Biochemist: A tryptophan on a strand marks our site on a bacterial pyridoxamine 5'-phosphate oxidase N-terminal domain-containing protein.

The target reads: MSVRSNLKEVVLEYLNNHNTMTVATTDGNTPWAATVFYANDGFTLYFISNPKICLHCQNISRNPRVAITIDEDYRLQDLNDWKKVKGIQMLGIAEMLTREDEISTAVKAYAKKYPFTAPYLKSMFAFPHIIPFLNRLTKRLKVVPDFSASSENRFYKVTPQKVWFVDNETSFEKRQEVPFKEMDHGKGDPS

The starting minibinder, 65 residues long, reads: SKEIRMRLQSKKKIIQAAKFFVVDEYLQIKGQDGGDEIKRNFERQMSFLNSQEDEVDEAIKEYSN

Structural biologist: All structures and outcomes here are computed, with no experiment behind them. The binder lays its first helix along the site, and the following loop reaches that tryptophan, target W32. Each design is compared with the working design, the best so far.

Biochemist: Suppose the binder carries A18→E and E55→Q. Does it become a poorer binder?

Structural biologist: No, a better one by prediction, and this becomes the working design. In the first helix, E18 keeps alanine's contact with target Y120 but loses F147. In the second, position 55 grazes target V143 instead of L141. Binder K13 and A17 gain packing against target P119 and T117, which may help, but neither swap can be credited alone.

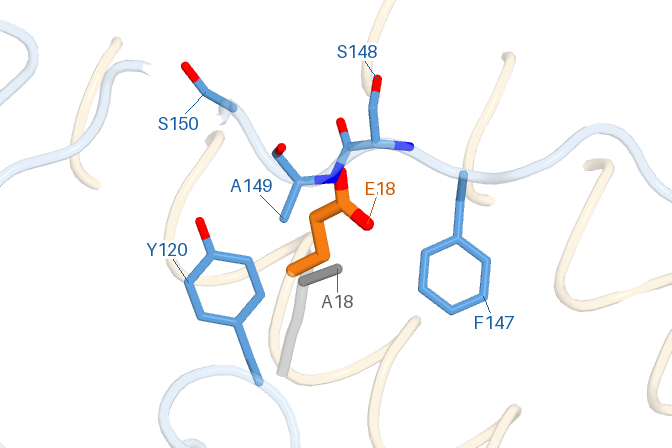
Binder A18→E beside target Y120 and F147, with the old side chain gray, the new one orange and target residues blue. These views use one predicted model apiece and draw its polar contacts as dashes; the text follows the consensus of the predictions, so the two can differ.

Biochemist: Can you tell me whether K11→L improves affinity?

Structural biologist: No, predicted affinity is steady, so K11 stays. This first-helix lysine only brushes target L134, N135 and V144, and leucine sits just as lightly against L134, T138 and F147.

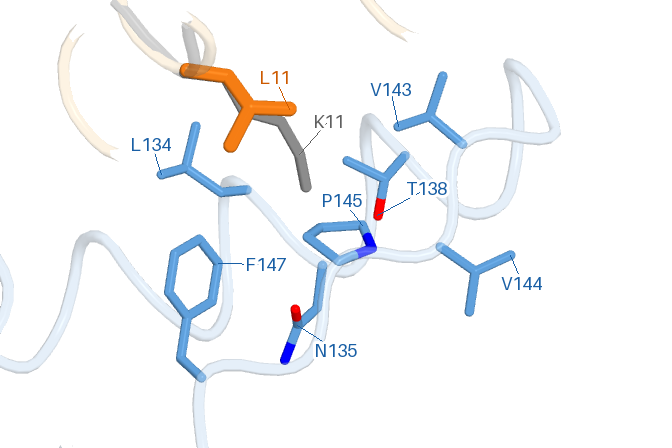
Binder K11→L near target L134, N135, T138 and F147.

Biochemist: Would you expect Q32→D to help the binder engage?

Structural biologist: No, it is expected to hinder engagement severely. From the binder's loop, Q32 rests against target W32 and hydrogen-bonds to the backbone of I53 and L55. Aspartate loses those bonds and hardly reaches W32, probably because it is shorter and lacks an amide to donate hydrogen bonds.

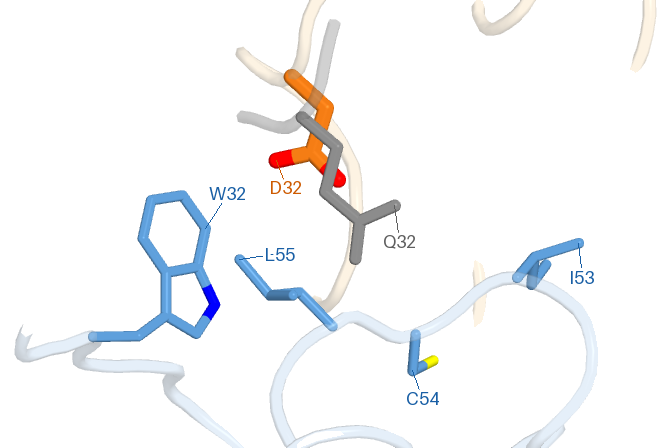
Binder Q32→D beside target W32, I53 and L55.

Biochemist: Does the design with K13→L and Q32→M bind more tightly than the working design?

Structural biologist: No, modelled binding is weaker. Methionine keeps the packing against target W32 but none of the backbone bonds. In the first helix, L13 gives up lysine's contact with target P119 and merely skims F116. Either loss could contribute.

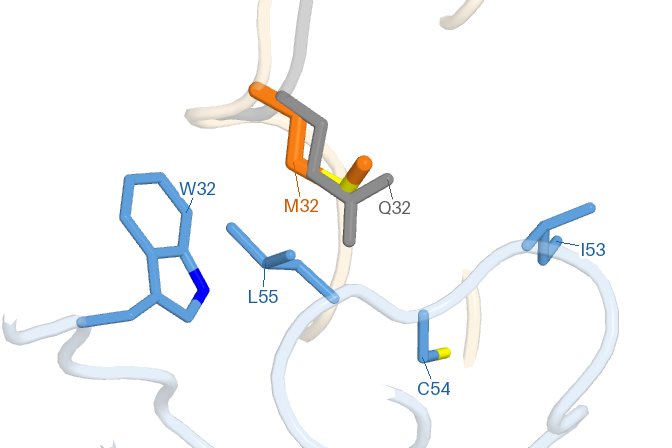
Binder Q32→M beside target W32, I53 and L55.

Biochemist: Is D24→W deleterious to binding?

Structural biologist: Yes, strongly so in the prediction. D24, in the first helix, lies against target F37 and hydrogen-bonds to its backbone. With tryptophan the binder cannot be placed reliably, so there are no new contacts to interpret. The ring may simply be too large to fit beside that strand.

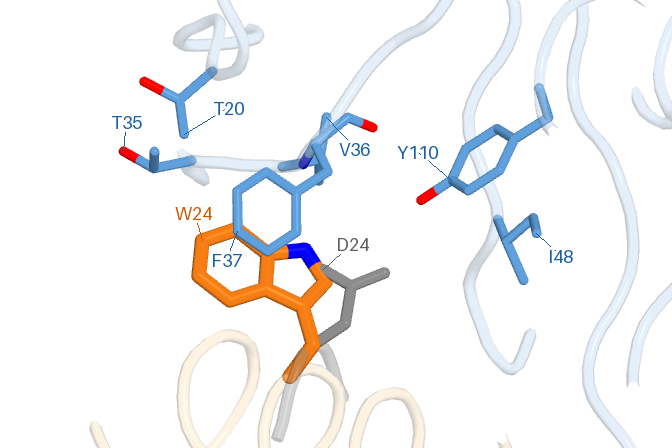
Binder D24→W with target T35, F37, I48 and Y110.

Biochemist: Suppose I4→L and D24→E are present. Is the binder poorer?

Structural biologist: No, it is predicted to be about as good, and neither swap is kept. L4 gives an idle first-helix position a contact with target L141, while E24 preserves aspartate's interactions with target F37. Gains elsewhere, including a bond from binder E25 to target N50, may offset losses such as binder Q28's bond to target H56.

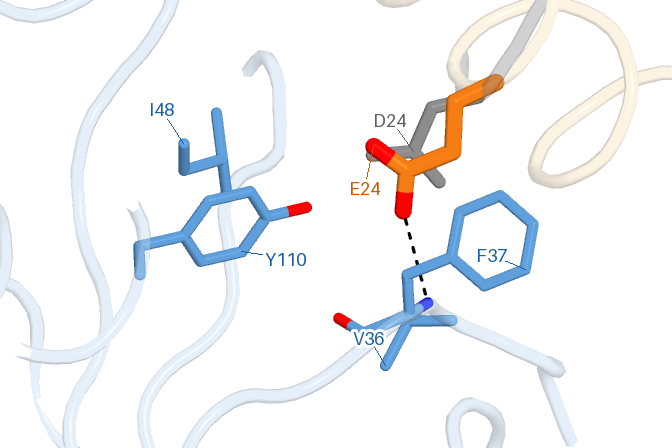
Binder D24→E near target V36, F37 and I48.

Biochemist: Does Q52→Y improve affinity for the target?

Structural biologist: No, computed affinity holds level, so Q52 stays. This second-helix glutamine skims the target's loop from V144 to D146. Tyrosine nestles against V144, P145 and F147 and bonds to the backbone of P145 and F147. The contacts don't explain why that brings no benefit.

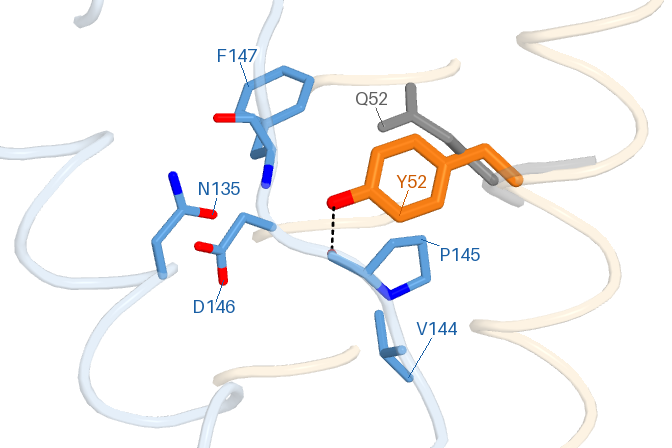
Binder Q52→Y beside target V144, P145 and F147.

Biochemist: Would you expect Q32→L to help engagement?

Structural biologist: No, the prediction is far worse. Leucine still meets target W32, and binder Q28 picks up target C54, but a hydrocarbon side chain cannot replace glutamine's hydrogen bonds to the target backbone.

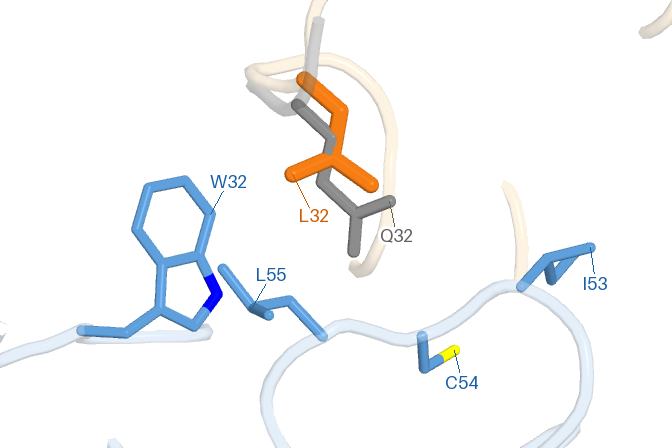
Binder Q32→L with target W32, C54 and L55.

Biochemist: Does the Q28→E design bind more tightly than the working design?

Structural biologist: No, predicted binding is essentially unchanged, and Q28 stays. At this first-helix position, glutamate retains the packing against target V36, S49 and H56 and the bond to S49. It loses the bonds to H56 and the I48 backbone, which seem dispensable or are offset by new contacts from binder K11 and Q55 to target P145.

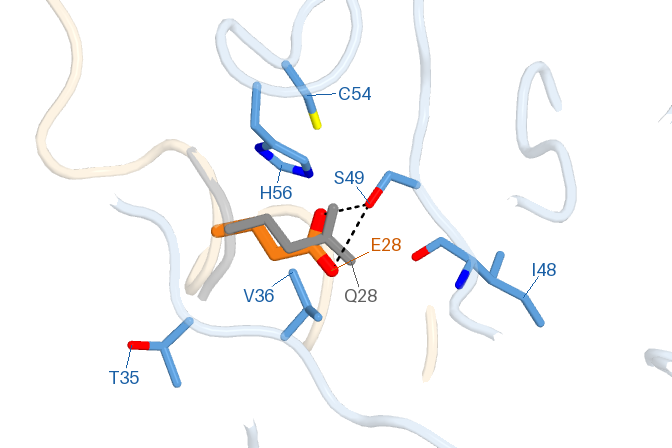
Binder Q28→E among target V36, I48, S49 and H56.

Biochemist: Are F20→L and Y63→L together deleterious?

Structural biologist: Yes, they are predicted to be. F20, in the first helix, spreads its ring across target F37, Y110, F116 and T117, whereas leucine reaches only F116. In the second helix, L63 loses tyrosine's faint touch on target R140. Lost aromatic packing seems the likelier cause, though the swaps aren't separated.

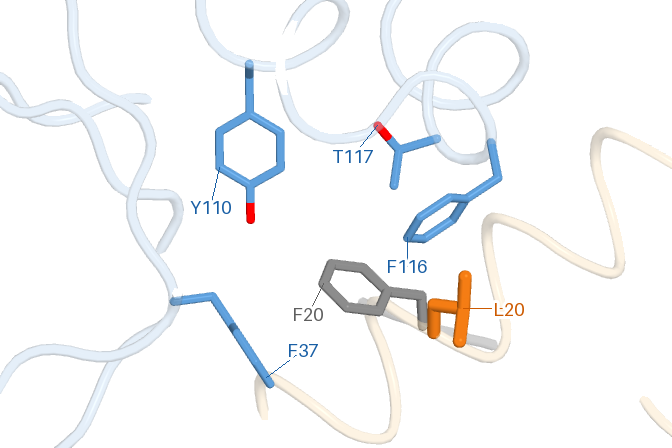
Binder F20→L among target F37, Y110, F116 and T117.

Biochemist: Suppose the swap is D24→A. Does binding suffer?

Structural biologist: No, it is modelled as about the same, so D24 remains. Alanine still contacts target F37 without the backbone bond, suggesting that bond is not essential. Meanwhile, binder E25 gains a bond to target N50, and binder Q28 loses its packing against target S49.

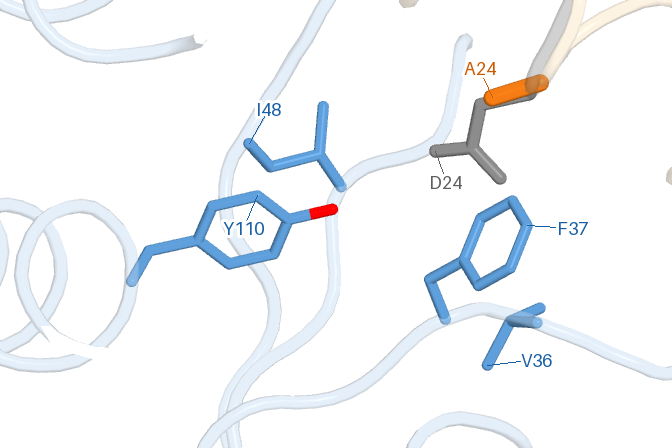
Binder D24→A near target V36, F37 and I48.

Biochemist: Can you say whether F21→Y improves affinity?

Structural biologist: No, predicted affinity drops. F21, in the first helix, occupies a largely hydrophobic pocket of target I48, Y110, T117, Y120 and L121. Tyrosine loses Y110 and L121 and meets M124, while the binder shifts and its K13 leaves target P119. The pocket appears ill suited to the added hydroxyl.

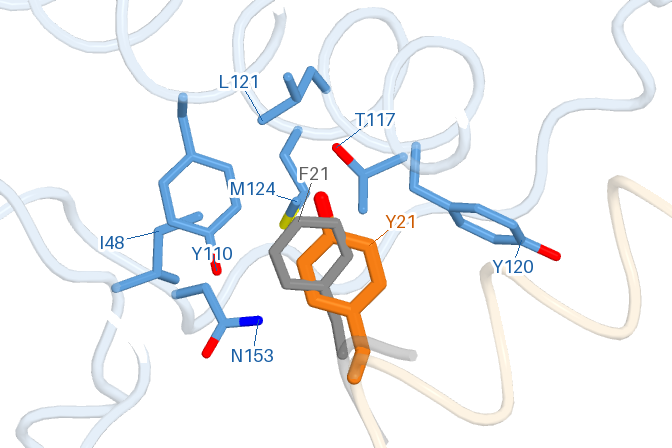
Binder F21→Y among target I48, Y110, Y120, L121 and M124.

Biochemist: Should D24→L help the binder engage?

Structural biologist: No, it is expected to hinder engagement. Leucine touches target F37 without the backbone bond, as alanine does, but now binder F20 and L27 lose F37, and binder Q28 loses its bond to target H56. Since alanine and flexible glutamate are tolerated and tryptophan is not, hydrophobic bulk here probably crowds its neighbours.

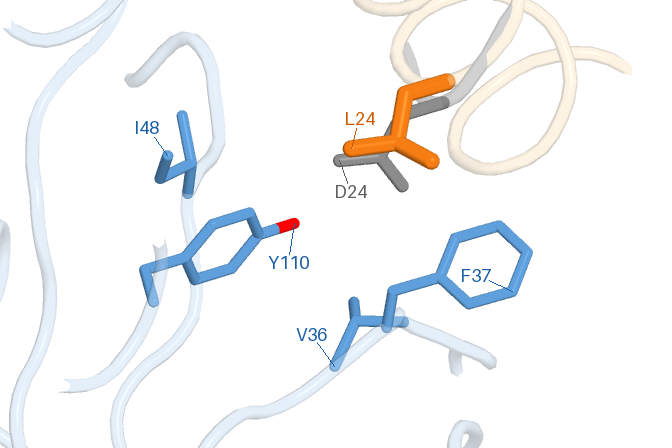
Binder D24→L near target F37, I48 and Y110.

Biochemist: With Q32→F, is binding tighter than in the working design?

Structural biologist: No, computed binding is much weaker. The ring lies against target W32 and L55, but the backbone bonds vanish, and new bonds from binder K11 and E25 don't compensate. Every replacement for Q32 loses those backbone bonds, which points to its amide as the useful feature.

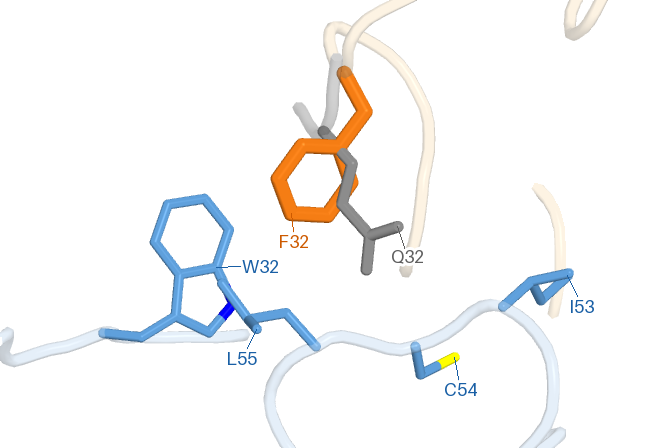
Binder Q32→F beside target W32, I53 and L55.

Biochemist: Is A17→G deleterious to binding?

Structural biologist: No, it is predicted to be advantageous, and it joins the working design. Alanine in the first helix presses against target T117 and Y120, while glycine only grazes them and F116. Binder K11 and Q55 gain contacts with target P145, but those also appear in designs that fare worse. Removing the methyl may let the helix settle, though the contacts leave the reason open.

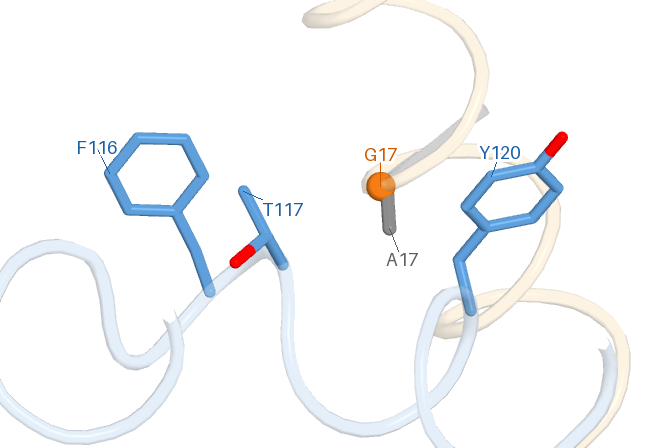
Binder A17→G facing target F116, T117 and Y120.

Biochemist: Suppose I14→P and E25→A are added. Is this a poorer binder?

Structural biologist: Yes, far poorer by prediction. Both sit in the first helix. P14 trades isoleucine's packing against target P119, Y120 and F147 for a bond from its own backbone to Y120, and A25 loses glutamate's contact with target I53. The binder shifts, and its R7 and K11 leave target L137 and T138. Proline plausibly distorts the helix, but its share isn't isolated.

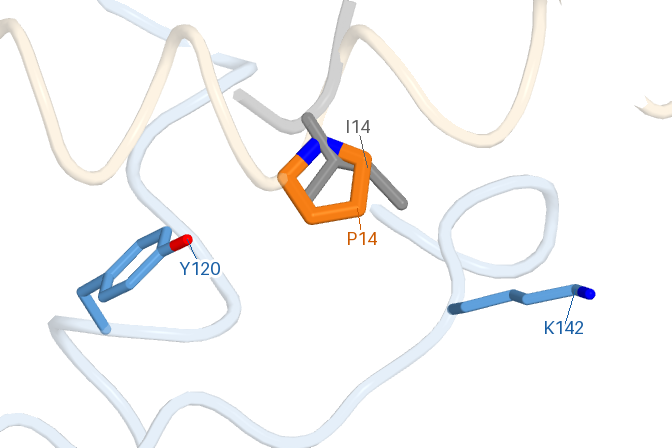
Binder I14→P near target Y120 and K142, with the old binder laid onto the new pose.

Biochemist: Do F21→Y and E25→R together improve affinity?

Structural biologist: No, predicted affinity falls sharply. Y21 keeps phenylalanine's pocket contacts and adds a bond to target T117, and R25 rests against target I53 as glutamate does. The contacts don't account for the fall. Burying a hydroxyl, reversing a charge or both could be costly.

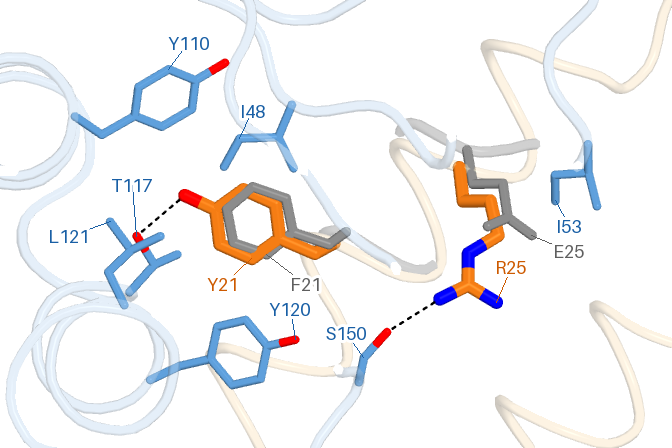
Binder F21→Y and E25→R with target I48, I53, T117 and Y120.

Biochemist: Would you expect R7→A to help engagement?

Structural biologist: Yes, it is expected to help, and it is kept. Early in the first helix, arginine lies across target F133, L134 and L137. Alanine retains only L137, and binder K11 loses target V144. Contact shrinks, so the benefit may come from removing a long, charged side chain from a hydrophobic patch.

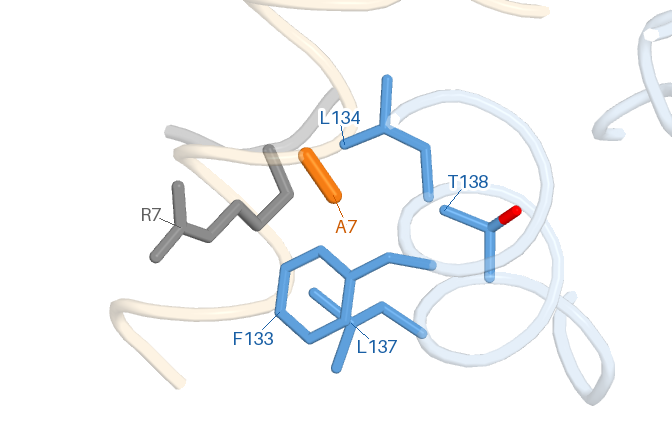
Binder R7→A beside target F133, L134 and L137.

Biochemist: Which design comes out best overall?

Structural biologist: The one carrying R7→A, A17→G, A18→E and E55→Q. It is predicted to bind far better than the start, with a confidently modelled interface.

Its sequence is: SKEIRMALQSKKKIIQGEKFFVVDEYLQIKGQDGGDEIKRNFERQMSFLNSQEDQVDEAIKEYSN

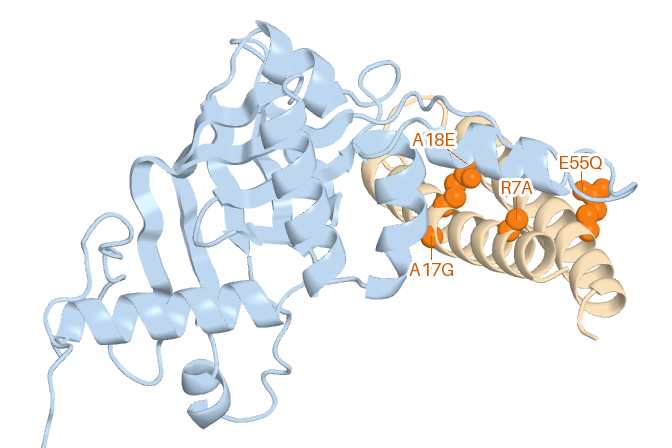
The whole final complex, with the target pale blue, the binder pale orange and side chains that differ from the start as orange spheres.

Biochemist: So what does this target want from a binder?

Structural biologist: The predictions favor a helix that offers aromatic rings, followed by a loop that offers an amide. Binder F21 fills the pocket around target I48, Y110 and L121, and binder F20 probably matters for covering target F37 and F116. Binder Q32 has the clearest requirement, with glutamine both resting against target W32 and bonding to the backbone of I53 and L55.

They also favor small side chains at binder positions 7 and 17, alanine and glycine respectively, while E18 and Q55 are supported only as a pair. Position 24 accepts a small or acidic residue, and 28 takes glutamine or glutamate. They disfavor hydrophobic bulk at 24, tyrosine at 21, and aspartate or hydrophobic residues at 32. On the weaker evidence of paired swaps, they favor leaving I14 and E25 in place and keeping proline out of the binding helix.